# Side-chain choices in a minibinder for RNA polymerase subunit sigma

Our target is RNA polymerase subunit sigma from Ornithinimicrobiaceae.

Target sequence: MLTADPAYGEFVAARGPRLRRAAYLLCGDVDLAEDLLQEALIALAEKWESVDNPDGFVRRVIYRKRVSWWRRTRREVAVERLPERGIPDGAEARARDDEVHAALRTLPPRQRAALVLRYFEDLTEAQTAQVMGVRPGTVKSLSHHAIARLREELGAQGLGAMQEKESLG

Starting binder: SEEERLRRERESAVREIEEFLKNNPDLSEADRLLLEDDLQYAKYGNLSQVLYARKFFEQIKARN

Every structure and every shift in binding we discuss comes from computation, not experiment.

## 1. Leu34Met, Asp38Leu, Gln40Glu

We begin on the binder's second helix. Leu34 rests against target Gln111, Leu142 and His145, Asp38 has no steady partner, and Gln40 touches target Trp70.

This candidate is computed to be favorable and becomes our incumbent, the design we build on. Met34 keeps the Leu142 and His145 contacts, Leu38 grazes target Pro108, and Glu40 adds a salt bridge to target Arg71. Binder Asp37 also gains a hydrogen bond to the backbone of target Arg110. Better charge pairing may help, but we cannot credit any single substitution.

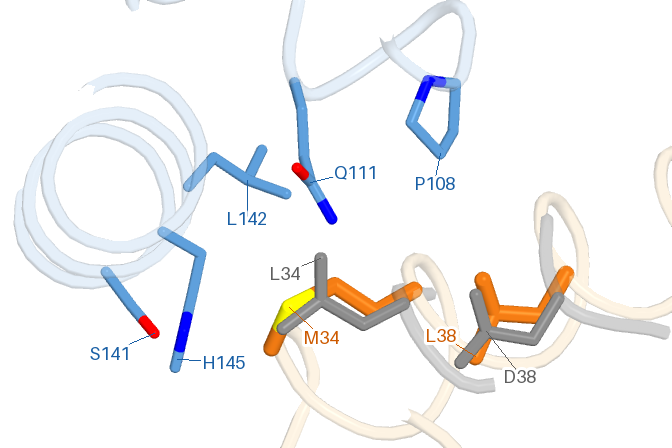
Leu34Met and Asp38Leu near target Pro108, Leu142 and His145, with old side chains gray, new ones orange and target residues blue. Dashes in these pictures mark polar contacts in a single prediction; some don't hold up in repeat predictions, and the text doesn't count them.

## 2. Tyr41Leu, Gln49Tyr, Phe56His

Binder Tyr41 lies against target Trp70, Leu107 and Pro108 and hydrogen-bonds to the backbone of Thr106 and Leu107. On our third helix, Gln49 brushes target Glu80 and Phe56 meets target His145.

The combination is computed to be strongly unfavorable, and we keep the incumbent. No reliable binding arrangement emerges. Losing the aromatic ring at 41 is one plausible cause.

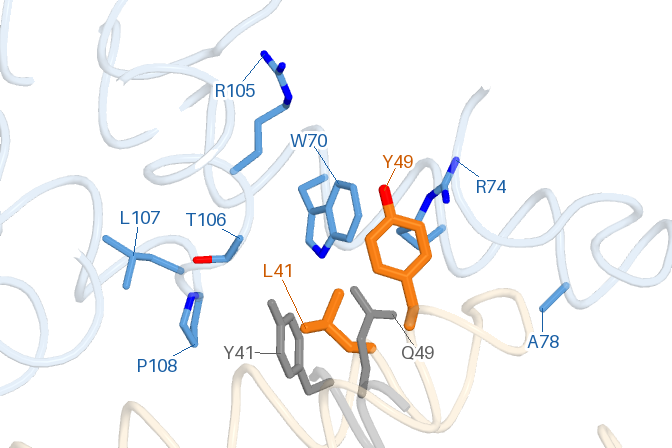
Tyr41Leu and Gln49Tyr with target Trp70, Arg105 and Pro108.

## 3. Asp26Asn

What about neutralizing Asp26, which sits in a binder loop without a lasting target contact?

The effect is computed to be about neutral, so the incumbent stays. Asn26 finds no partner either, which probably explains why the charge matters little.

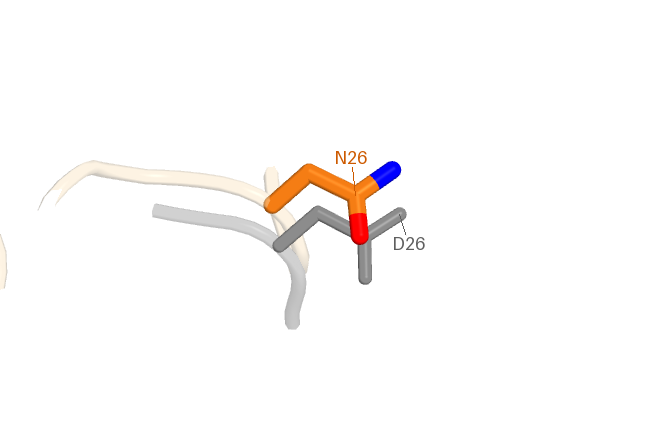
Asp26Asn, with no target residue near enough to draw.

## 4. Leu33Arg, Tyr41Phe, Tyr44Glu

Back on the second helix, Leu33 leans on target Arg110, while Tyr41 and Tyr44 both touch target Trp70.

Together these substitutions are computed to be highly unfavorable. The binder cannot be placed with confidence. We might suspect repulsion between Arg33 and target Arg110, although two other residues change with it.

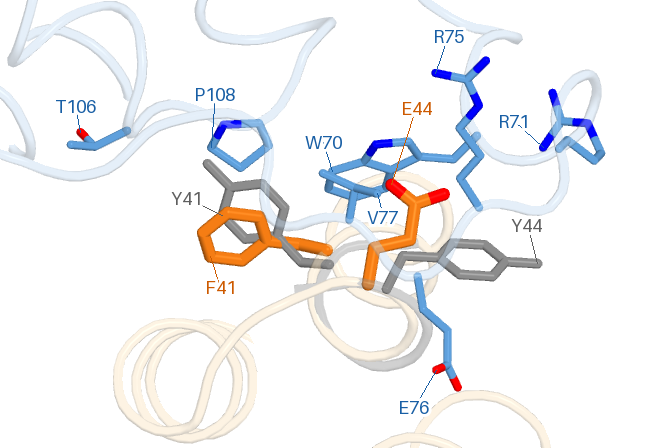
Tyr41Phe and Tyr44Glu, overlaid on the incumbent's pose, near target Trp70, Arg71 and Pro108.

## 5. Leu33Asp

Now Leu33 alone changes, putting a negative charge beside its positive neighbor, target Arg110.

This is computed to be very unfavorable, and the complex becomes uncertain. Why might an opposite charge fail? Arginine has a hydrocarbon stem as well as a charged tip, and leucine may supply nonpolar packing that short, polar aspartate cannot.

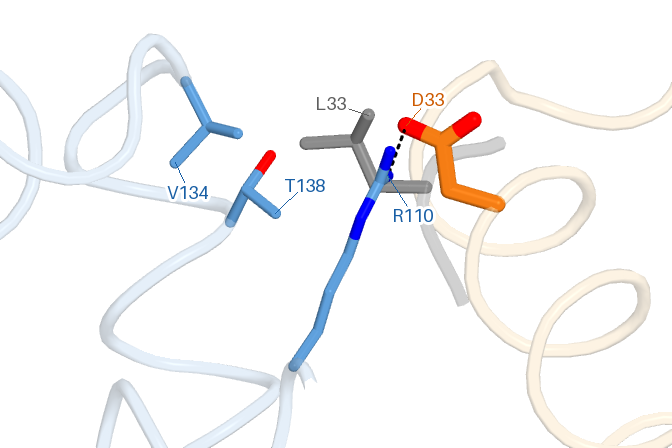
Leu33Asp beside target Arg110, Val134 and Thr138.

## 6. Lys55Asn

Lys55, on the binder's third helix, only just reaches target Glu152.

Predicted binding is essentially unchanged, and we retain the incumbent. Asn55 has no steady contact, suggesting that the lysine's glancing one contributes little.

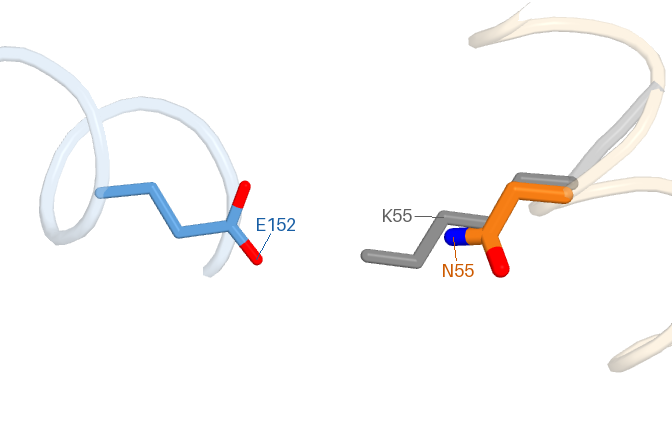
Lys55Asn with target Glu152.

## 7. Asp37Arg, Gln49Ile, Phe56Pro

Binder Asp37 nestles against target Pro108, Pro109 and Arg110, holding the arginine through a salt bridge and a backbone hydrogen bond. Gln49 skims target Glu80, and Phe56 touches target His145.

The result is computed to be sharply unfavorable, with no trustworthy placement. Charge reversal could repel Arg110, and proline could disrupt our third helix.

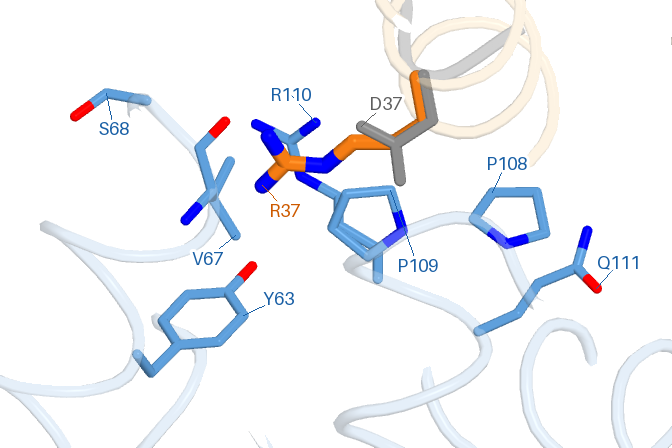
Asp37Arg, overlaid on the incumbent's pose, near target Pro108, Pro109 and Arg110.

## 8. Glu29Pro

Early in the second helix, Glu29 contacts target Val134, forms a salt bridge with target Arg135, and hydrogen-bonds to that arginine's backbone and to target Thr138.

Proline here is computed to be strongly unfavorable. We have no dependable structure to inspect, but proline's side chain can make none of those polar interactions, a likely explanation.

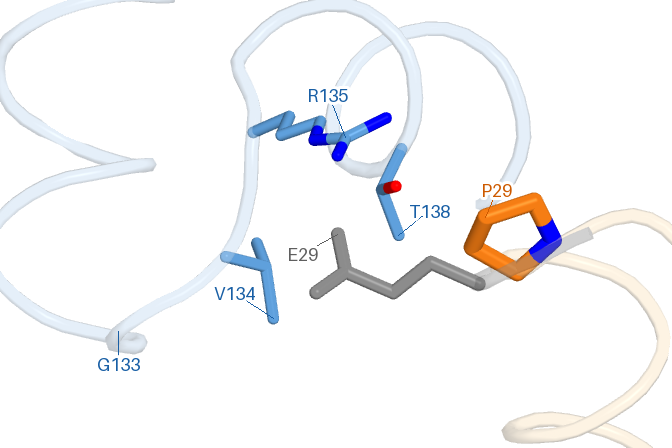
Glu29Pro beside target Val134, Arg135 and Thr138.

## 9. Leu33Ala, Tyr41Asp, Tyr44Phe

Here we change Leu33, next to target Arg110; Tyr41, against target Trp70, Leu107 and Pro108; and Tyr44, also on Trp70.

This trio is computed to be very unfavorable, leaving the binding mode unresolved. Alanine and aspartate both remove nonpolar surface, so lost packing may be responsible.

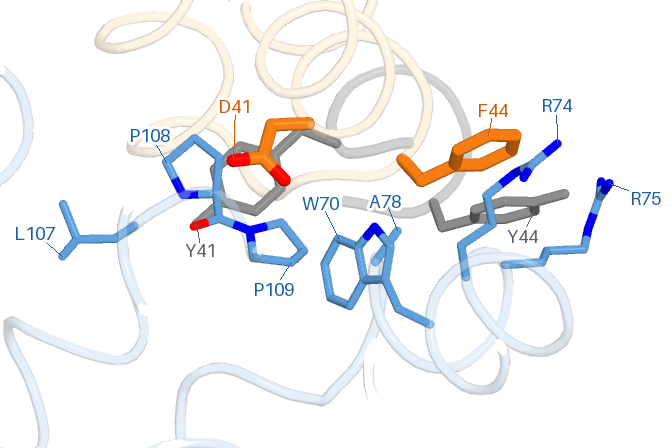
Tyr41Asp and Tyr44Phe with target Trp70, Arg74 and Pro108.

## 10. Glu29Leu, Glu40Asp, Phe56Ile

Binder Glu29 and Glu40 pair with target Arg135 and Arg71 respectively, and Phe56 rests on target His145.

Replacing all three is computed to be highly unfavorable. No convincing complex appears. As with proline, leucine at 29 lacks glutamate's polar groups, though the other substitutions may contribute.

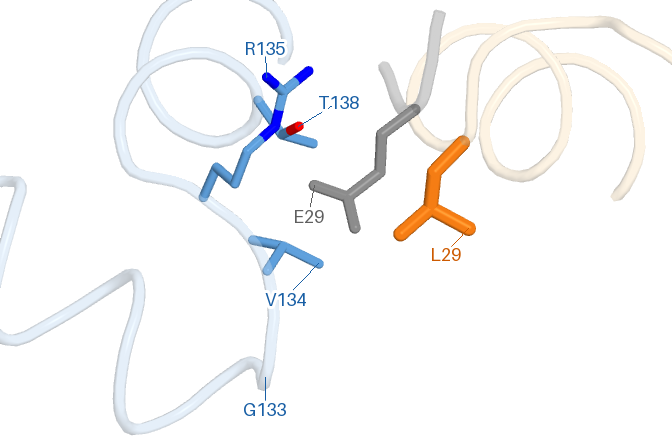
Glu29Leu near target Val134, Arg135 and Thr138.

## 11. Phe56Leu

Next we change Phe56 by itself, trading the ring against target His145 for a smaller, branched side chain.

The substitution is computed to be favorable, giving us a new incumbent. Leu56 still touches His145. Elsewhere, binder Glu36 switches its salt bridge from target Arg110 to Arg71, Asp37 also pairs with Arg71, and binder Tyr44 leaves target Trp70. The binder may settle differently, since the local contact does not explain the gain.

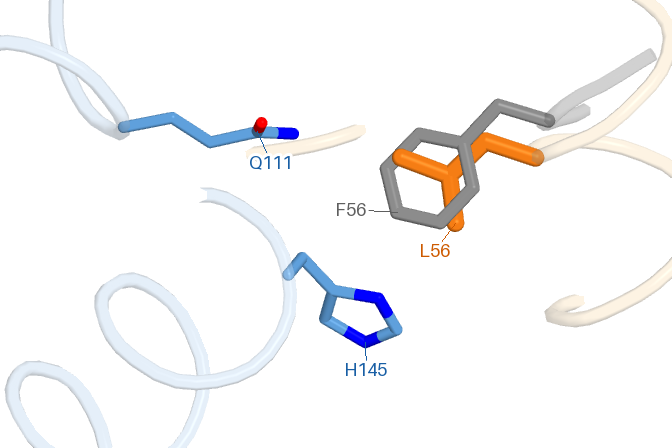
Phe56Leu with target Gln111 and His145.

## 12. Ala30His, Glu40Tyr, Ser48Tyr

Three binder residues grow: Ala30, against target Thr138; Glu40, against target Trp70 and Arg71; and Ser48, lightly touching target Arg149.

The candidate is computed to be far less favorable than the incumbent. Its position on the target is uncertain, so crowding by the new rings is only a hypothesis.

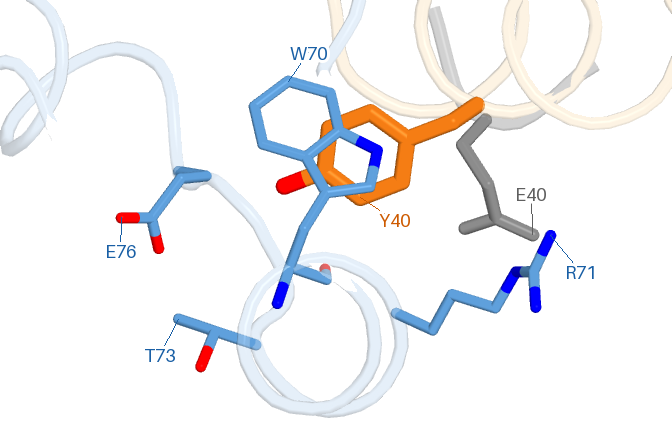
Glu40Tyr, overlaid on the incumbent's pose, near target Trp70 and Arg71.

## 13. Asp37Met, Glu40Asp, Arg63Leu

Binder Asp37 now bridges target Arg71 and Arg110. Glu40 lies along target Trp70 and Arg71, while Arg63 grazes target His145.

These changes are computed to be strongly unfavorable, and no clear docking emerges. Methionine cannot reproduce aspartate's salt bridges, making position 37 a reasonable suspect.

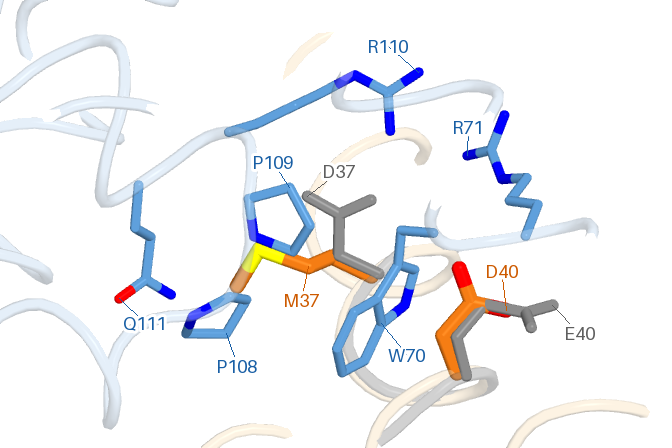
Asp37Met and Glu40Asp, overlaid on the incumbent's pose, near target Trp70, Arg71 and Arg110.

## 14. Ala30His, Tyr41Glu, Ser48Tyr

We revisit Ala30, by target Thr138, and Ser48, by target Arg149, together with Tyr41 on the target's Trp70 and Pro108 patch.

This set is computed to be very unfavorable, without a credible bound geometry. A charge on that largely nonpolar patch could be costly, as could the two enlargements shared with candidate 12.

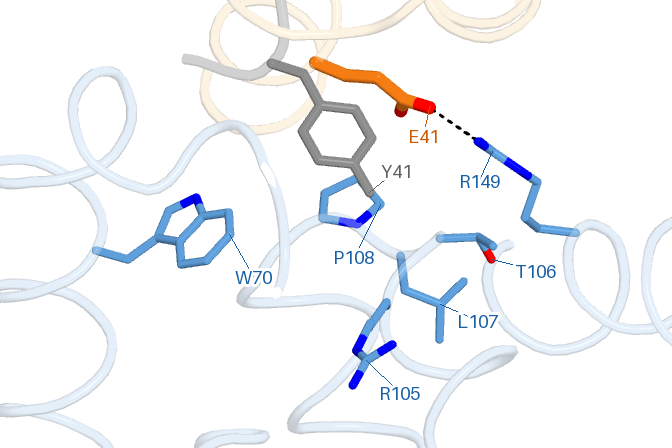
Tyr41Glu among target Trp70, Leu107 and Pro108.

## 15. Arg5Tyr, Tyr41Phe, Leu56Thr

Arg5, on the binder's first helix, has no steady target contact. Tyr41 hydrogen-bonds to the target backbone at Thr106 and Leu107, and Leu56 meets target His145.

The combination is computed to be favorable, and all three substitutions enter the incumbent. Phe41 loses those hydrogen bonds but fits against target Trp70, Thr106, Leu107 and Pro108. Tyr5 has no partner, and Thr56 only brushes His145. We can infer that the hydroxyl at 41 is dispensable here, but not which substitution brings the gain.

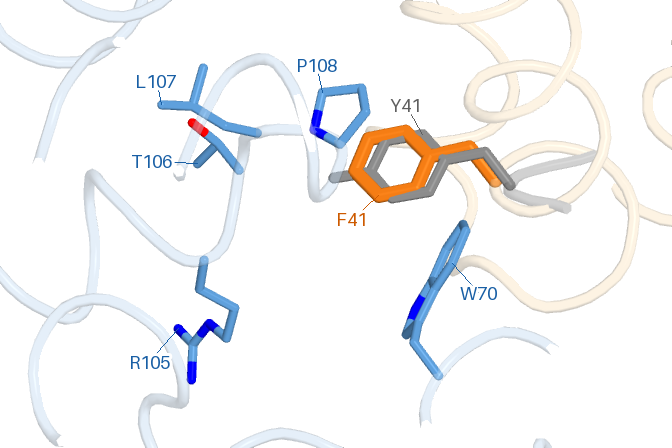
Tyr41Phe with target Trp70, Thr106, Leu107 and Pro108.

## 16. Glu36Trp, Asp37Ile, Tyr52Glu

Binder Glu36 pairs with target Arg71, and Asp37 with target Arg110. Tyr52 sits against target Pro108, Gln111 and Arg149, hydrogen-bonding to Gln111.

The outcome is computed to be sharply unfavorable. The binder has no well-defined placement, perhaps because it gives up acidic partners for the arginines and an aromatic contact at once.

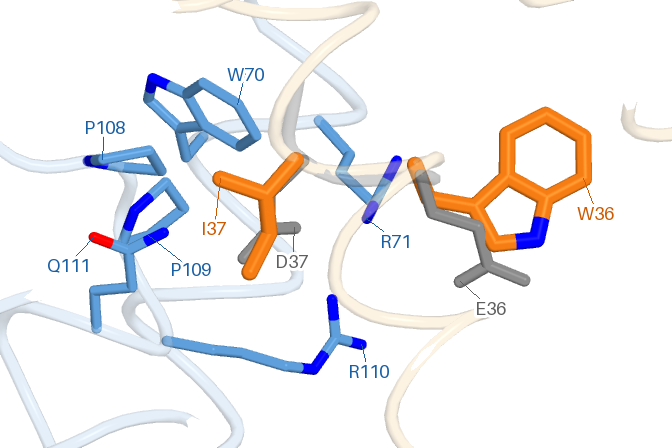
Asp37Ile and Glu36Trp, overlaid on the incumbent's pose, near target Arg71, Pro108 and Arg110.

## 17. Ala30Arg, Glu40Thr, Lys55Tyr

In the incumbent, Ala30 touches target Thr138, Glu40 touches target Trp70, and Lys55 forms a salt bridge with target Glu152.

This candidate is computed to be highly unfavorable. Arg30 contacts target Ser141 instead, Thr40 stays on Trp70, and Tyr55 loses the salt bridge. Adding bulk at 30 and removing an acid near an arginine-rich surface may both hurt.

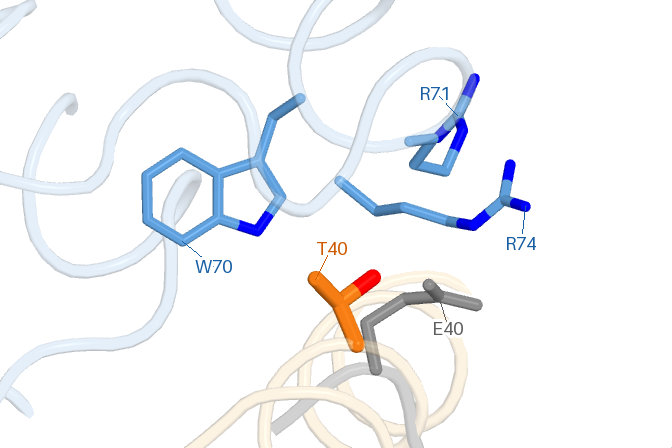
Glu40Thr beside target Trp70, Arg71 and Arg74.

## 18. Glu40Leu, Tyr44Phe, Tyr52Lys

Binder Glu40 lies on target Trp70, Tyr44 on target Arg74, and Tyr52 among target Pro108, Gln111 and Arg149.

Changing them together is computed to be strongly unfavorable, and the predicted arrangement is unreliable. One possibility is that Lys52 sacrifices ring packing while bringing positive charge toward Arg149.

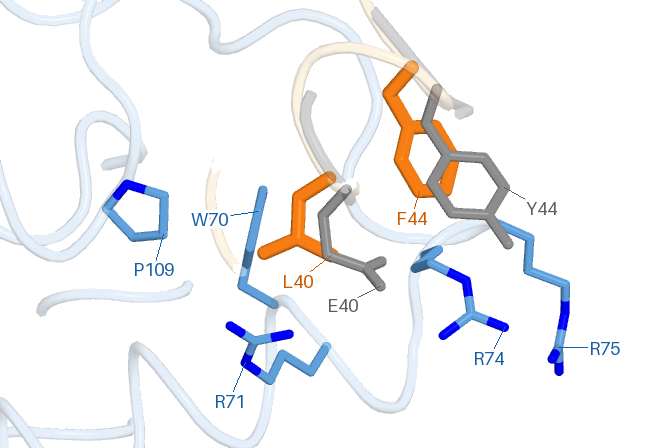
Glu40Leu and Tyr44Phe, overlaid on the incumbent's pose, near target Trp70, Arg71 and Arg74.

## 19. Leu33Arg

Leu33 still rests on target Arg110. What does arginine do here on its own?

It is computed to be very unfavorable. Arg33 touches target Arg110 and Thr138, placing two positive charges close together. Repulsion probably contributes, and since aspartate also fares badly, the position seems to prefer a nonpolar side chain.

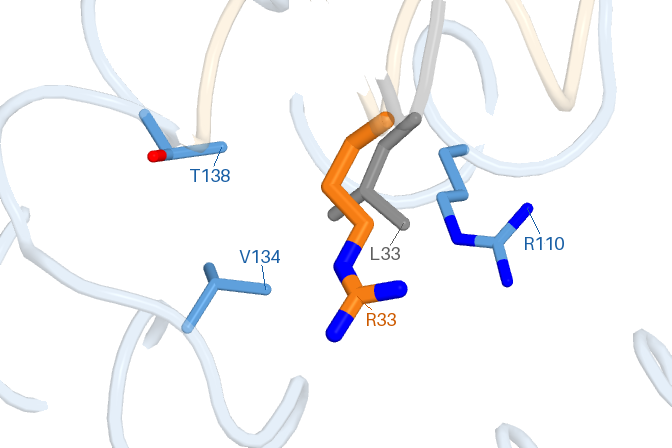
Leu33Arg with target Arg110, Val134 and Thr138.

## What this target wants from a binder

Our best design is candidate 15, computed to be far more favorable than the start. It carries Arg5Tyr, Leu34Met, Asp38Leu, Gln40Glu, Tyr41Phe and Phe56Thr.

Final sequence: SEEEYLRRERESAVREIEEFLKNNPDLSEADRLMLEDLLEFAKYGNLSQVLYARKTFEQIKARN

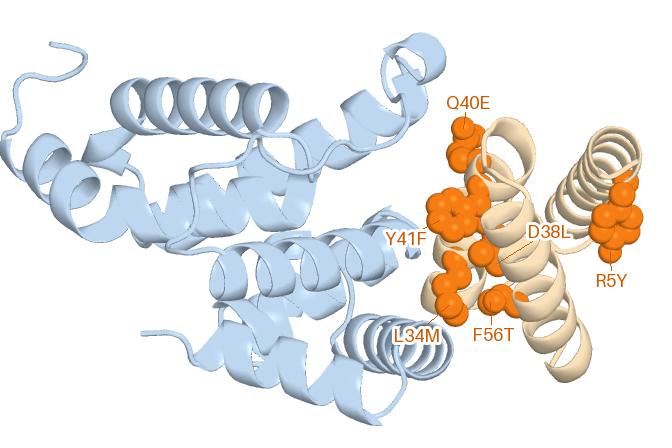
The final complex, with the target pale blue, the binder pale orange and side chains that differ from the start as orange spheres.

The predictions favor a second helix that combines acids with nonpolar packing. Glu29 hydrogen-bonds to target Arg135 and Thr138, Asp37 engages target Arg110, and Leu33 lies against that same arginine. Single substitutions support keeping Glu29 and Leu33, while the case for Asp37, Glu36 and Glu40 rests on contacts and combined changes.

They also favor aromatic rings at binder positions 41 and 52, around target Pro108, a small residue at 30, and a nonpolar one such as Met34 against target Leu142 and His145, though none of these is tested alone. Position 56 needs no ring, and asparagine at 26 or 55 makes little difference.

What should we avoid? The predictions argue against either charge at 33, removing the acids at 29 and 37, losing the rings at 41 and 52, and probably bulk at 30.